Designing a nanobody against the RimO TRAM domain

The site on the TRAM domain of Stenotrophomonas maltophilia RimO, the methylthiotransferase of ribosomal protein uS12, poses a problem of mixed chemistry. Its strands and loops place acidic side chains among aliphatic and aromatic ones, so a binder must cover nonpolar surface without stripping water from carboxylates that it cannot pair.

Target sequence: EAKIGTVQQCLVDAIEGDIAVARSKADAPEIDGLVHIQNADQVALRVGEFVDVEITESDDHDLYGDALP

Starting nanobody: QVQLQESGGGLVAAGGSLRLSCAASGNHFRIYVIGWYRQAPGKERELVASITNSGNTNYADSVKGRFTISRDNAKNTVYLAMASLKPEDTAVYYCAAGKFRAEGYDYSREGAYDYWGQGTQVTVSS

Residues are numbered sequentially along each chain, not by an antibody scheme. All structures and outcomes here are computed predictions, untested by experiment.

In the starting design, CDR1 reaches target Q38, E57 and Y64 through H28, target D18 through R30, and target H36 and Y64 through I31. CDR2 hydrogen-bonds to target E16 and D18. In CDR3, K99 pairs with target D59 and D62, while F100 covers the strands around target I19. Each variant is made from and compared with the template, the best design so far.

1. N53K is a predicted loss. The binder's asparagine hydrogen-bonds to target E16 and D18, whereas the lysine variant cannot be placed reliably. A positive charge might seem suited to these acids, but the longer side chain may fit them poorly.

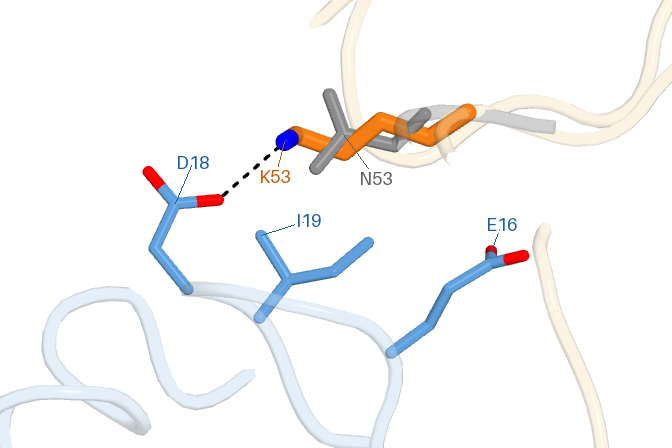
N53K is shown near target E16, D18 and I19, with the old side chain gray, the new one orange and target residues blue. Here and below, any dashes link polar atoms that lie close in one sampled model; the discussion ignores those that don't recur across predictions.

2. R101E is expected to hurt. Binder R101 only grazes target A14, V21 and L34, yet the binding mode becomes uncertain with glutamate. Such light contacts explain little, and repulsion from an acidic target is a plausible cause.

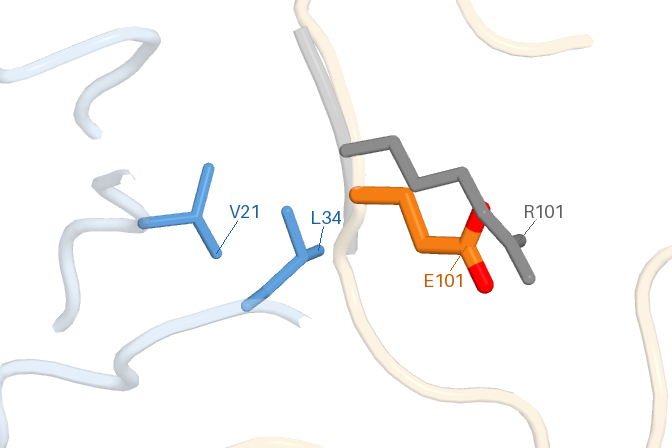
R101E is shown beside target V21 and L34.

3. F29P, R30Y and F100L together give a predicted gain and form the new template. Position 30 trades its salt bridge with target D18 for packing against H36, I37, Q38 and Y64, a surface suited to a ring. L100 covers much the same patch as phenylalanine, adding target A20 and dropping I15. P29 brushes target I19 and Q38, where F29 had no lasting contact. Elsewhere, binder Y32 settles onto target E16 and I19 and binder E103 onto V47, while binder H28 loses its hydrogen bonds. No single mutation can take the credit.

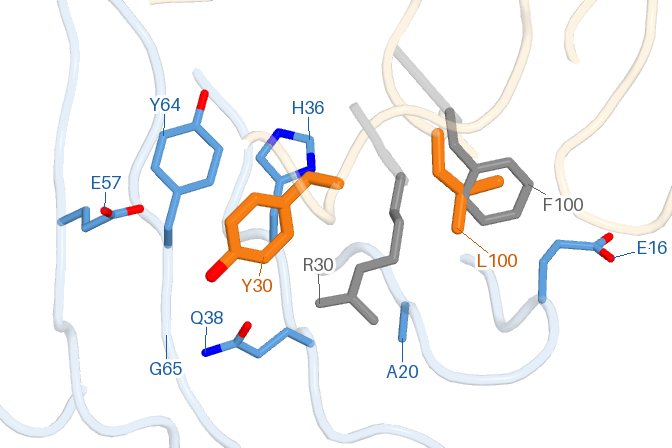
F100L and R30Y appear among target E16, A20, H36, Q38 and Y64.

4. Combining Y30R, Y32F and K99Y brings a large predicted loss, with no dependable model of the complex. In the template, both tyrosines rest on the target, and binder K99 lies against H36, hydrogen-bonds to Y64 and forms salt bridges with D59 and D62. Tyrosine cannot replace that charge, although the other mutations may also contribute.

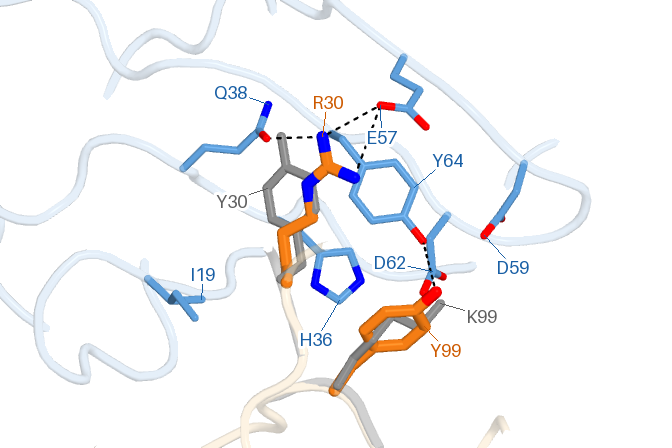
Y30R and K99Y are drawn with target H36, Q38, D59, D62 and Y64.

5. Y30R, N53S and L100I are expected to hurt badly. The variant has no convincing placement. It gives up the ring against target H36 and Y64, shortens a side chain near target E16, and puts a β-branched residue over target I19 and V21. Any of these could disturb the fit.

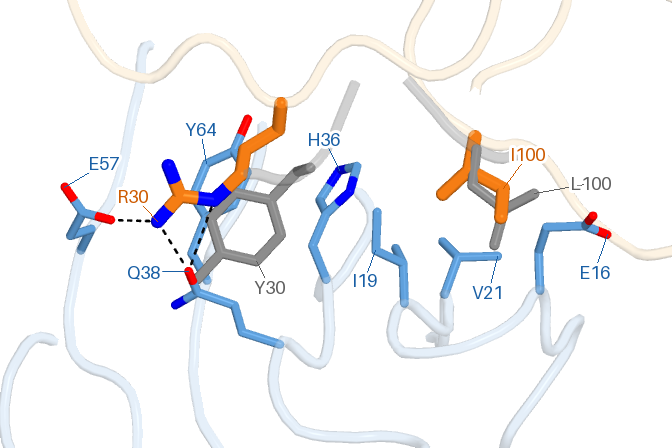
L100I and Y30R are shown with target I19, V21, H36 and Y64.

6. With N53L and K99G, the predicted loss is large. The new contacts are uncertain, but glycine cannot maintain the salt bridges to target D59 and D62. Binder N53 makes only light contact in this template, so losing the lysine seems the likelier cause, though leucine beside target E16 and D18 may also carry a cost.

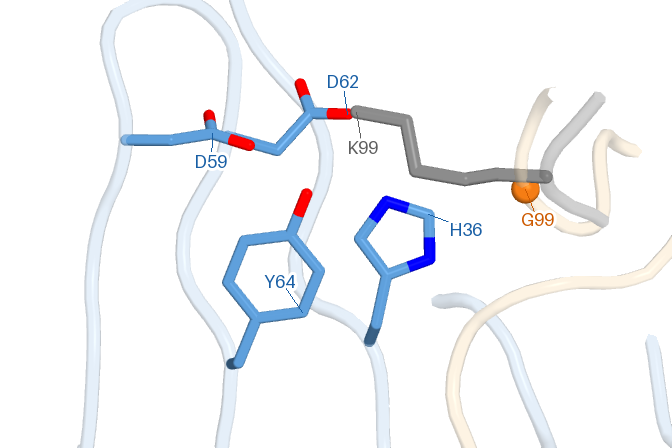
K99G is shown with target H36, D59, D62 and Y64.

7. Y30V leaves the prediction about level, and the template keeps tyrosine. Valine still rests on target H36 and Y64 but no longer on I37 and Q38. This suggests that nonpolar cover of the two target rings provides much of the position's value at this stage.

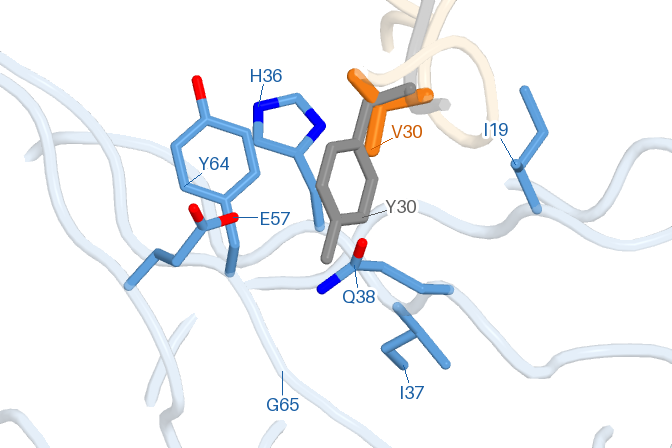
Y30V appears beside target H36, I37, Q38 and Y64.

8. I31Y, Y32H and R101L amount to a large predicted loss, and the complex is no longer modelled with confidence. In the template, binder Y32 lies on target E16 and I19, while binder I31 and R101 make only glancing contacts. Added bulk at 31, a smaller polar ring at 32 and lost charge at 101 are all possible causes.

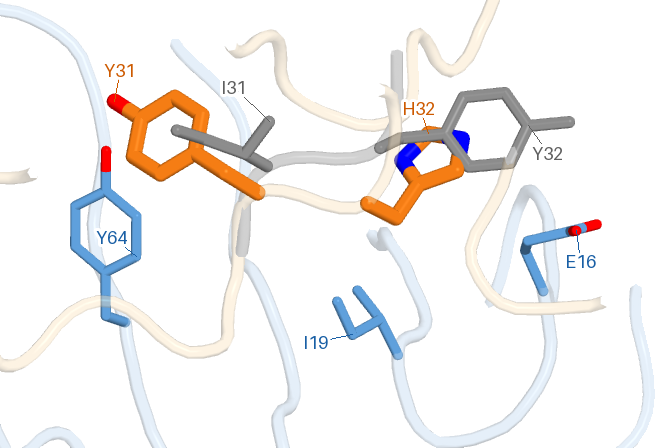
Y32H and I31Y are drawn with target E16, I19 and Y64.

9. Together, Y30R, K99R and L100Y are expected to hurt greatly. No trustworthy structure shows why. Arginine preserves the charge facing target D59 and D62 but changes its geometry, and tyrosine may crowd the patch around target V21. Every variant restoring R30 has fared poorly, but always alongside other mutations.

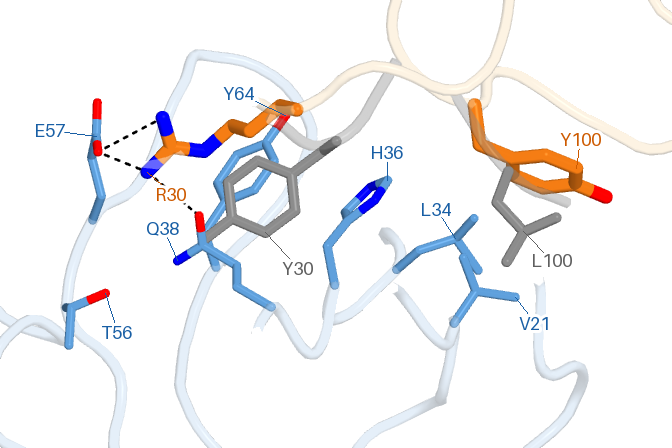
L100Y and Y30R appear with target V21, L34, H36 and Y64.

10. I31L is predicted to be roughly neutral and is not kept. Either side chain merely skims target I19, consistent with a peripheral position. Binder N53 gains a hydrogen bond to the backbone of target E16, without evident benefit.

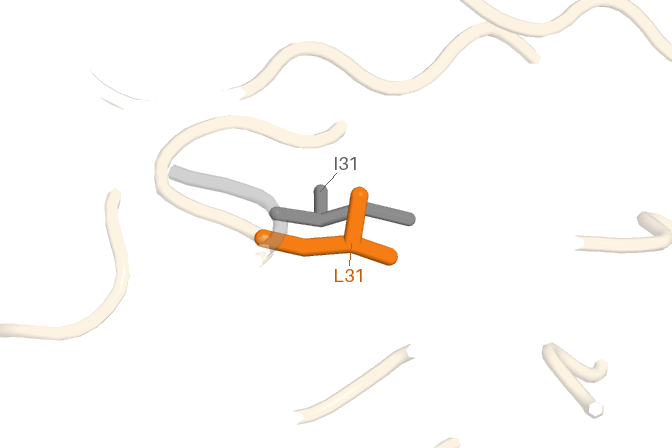
I31L is shown with no target residue close enough to draw.

11. Y30F makes little predicted difference, so tyrosine stays. Phenylalanine keeps the packing against target H36, I37, Q38 and Y64, although binder Y32 loses contact with target I19. The hydroxyl appears dispensable in this template.

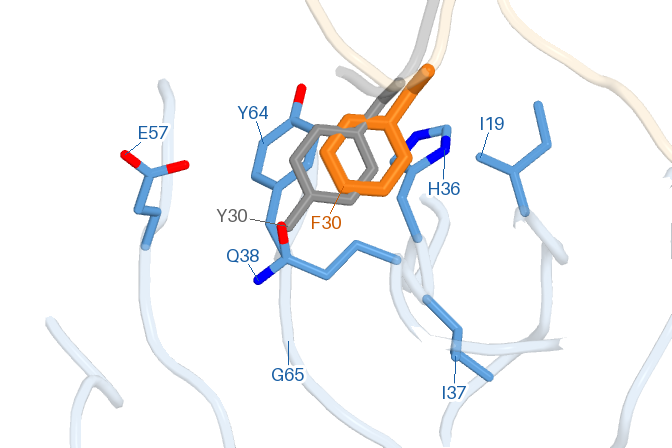
Y30F is shown among target H36, I37, Q38, Y64 and G65.

12. H28W yields a large predicted gain and enters the template. The histidine has no persistent contact by this stage, whereas tryptophan lies against target Y64. The broad indole probably buries aromatic surface that the smaller ring leaves exposed. Hydrogen bonds to the target backbone also appear, from binder Y30 to G65 and from binder N53 to E16, suggesting that the nanobody seats better as a whole.

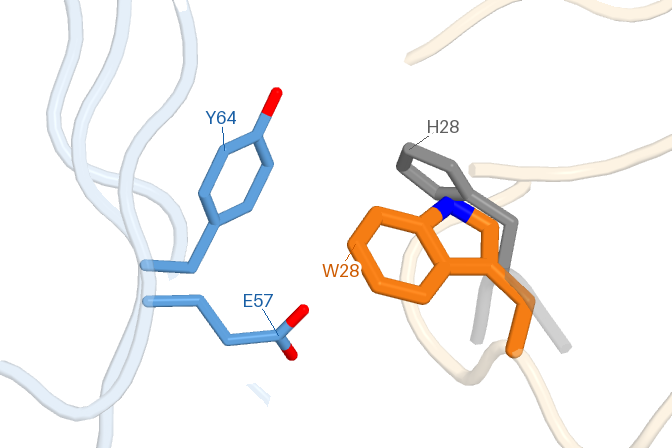
H28W is drawn beside target E57 and Y64.

13. Pairing Y30G with N56T is expected to hurt. Tyrosine's packing and its bond to target G65 give way to faint contacts with I19, H36 and Y64. Binder W28 also leaves target Y64, and binder N53 loses its bond to the E16 backbone. New contacts, including binder N27 with target E57 and binder P29 with target Y64, apparently do not compensate. Neither residue at 56 steadily engages the target, which points to the glycine.

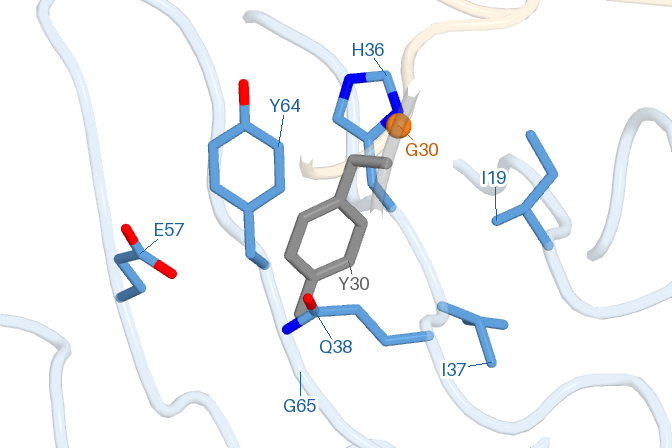
Y30G is shown with target I19, H36, E57, Y64 and G65.

14. Y30G, S54G and E103Q produce a predicted loss. CDR1 rearranges as in the previous variant, again taking binder W28 off target Y64. Position 54 loses a light touch on target E16, while Q103 keeps the packing on target A14 and V47 and adds a backbone hydrogen bond with D13. The repeated pattern suggests that a side chain at 30 helps hold W28 in place.

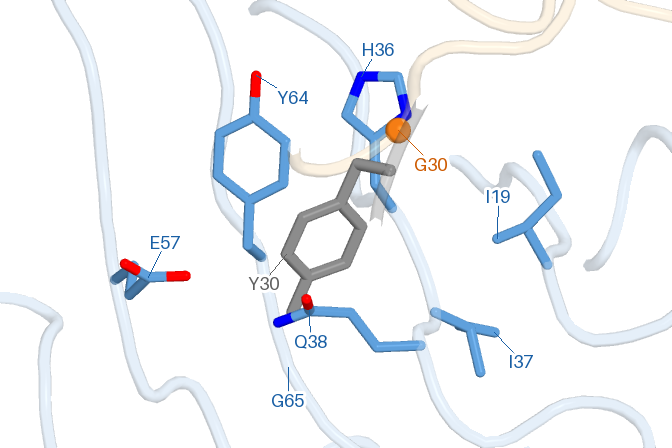
Y30G appears with target H36, I37, Q38 and Y64.

15. R101K is expected to help and is carried forward. Like arginine, lysine only grazes target A14 and V21, now with L34 as well, so its own contacts hardly explain the gain. Binder W28 acquires a hydrogen bond to target E57, binder E103 shifts from target A14 and V47 to D13, and binder L100 releases target A14. Lysine may let CDR3 settle differently while retaining the positive charge that R101E reversed.

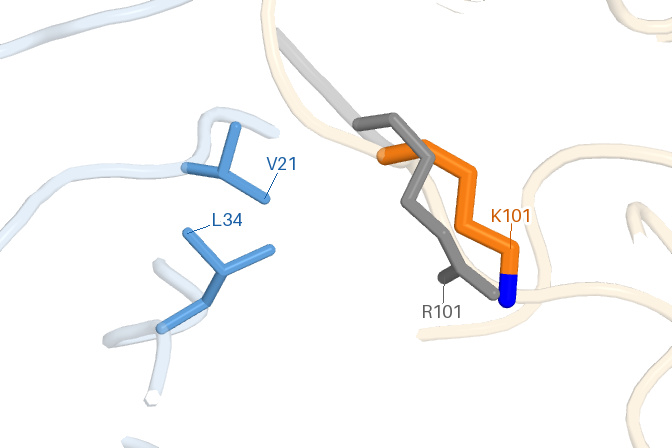
R101K is shown beside target V21 and L34.

16. I34M with E103A is a predicted gain, and both join the template. Alanine retains glutamate's packing and backbone hydrogen bond with target D13, plausibly while relieving repulsion between the two acids. Binder position 34 has no steady target contact before or after, though it could influence loop support. The two effects cannot be separated.

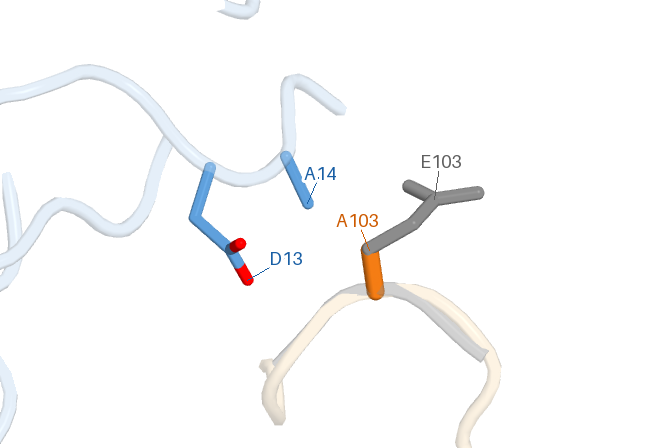
E103A is drawn with target D13 and A14.

The best design carries H28W, F29P, R30Y, I34M, F100L, R101K and E103A. It represents a large predicted gain over the start, and its interface is modelled with confidence.

Final nanobody: QVQLQESGGGLVAAGGSLRLSCAASGNWPYIYVMGWYRQAPGKERELVASITNSGNTNYADSVKGRFTISRDNAKNTVYLAMASLKPEDTAVYYCAAGKLKAAGYDYSREGAYDYWGQGTQVTVSS

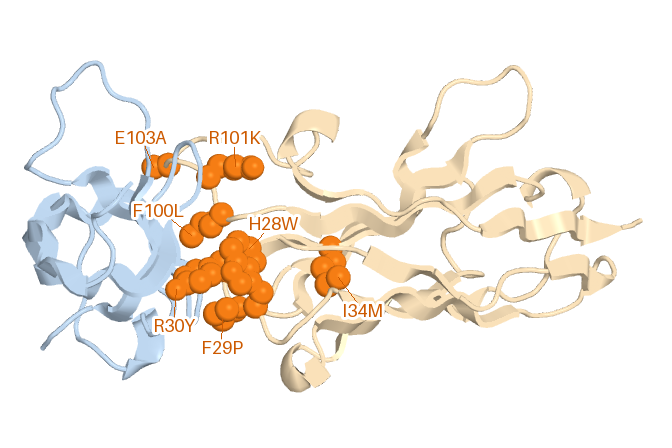
The whole final complex is shown with the target pale blue, the binder pale orange and side chains that differ from the start as orange spheres.

The predictions favor a binder that covers target H36 and Y64 with CDR1. Tryptophan at 28 is the clearest single improvement, resting on target Y64 and hydrogen-bonding to E57. Position 30 calls for a side chain that packs. Tyrosine also reaches the target G65 backbone, although phenylalanine and valine serve about equally before W28 is present. Binder Y32 and L100 supply aromatic and aliphatic cover around target E16 and I19, and binder P29 rests on target Q38, though their individual contributions are not isolated.

Toward the target's acids, the predictions favor lysine at 99 for D59 and D62, asparagine at 53 for E16 and D18, lysine at 101 and, less certainly, a small neutral residue at 103 beside D13. They argue against lysine at 53, glutamate at 101 and, on evidence from combined mutations, glycine or arginine at 30 and replacement of K99. Positive charge is expected to help on this acidic surface only where the side chain also fits.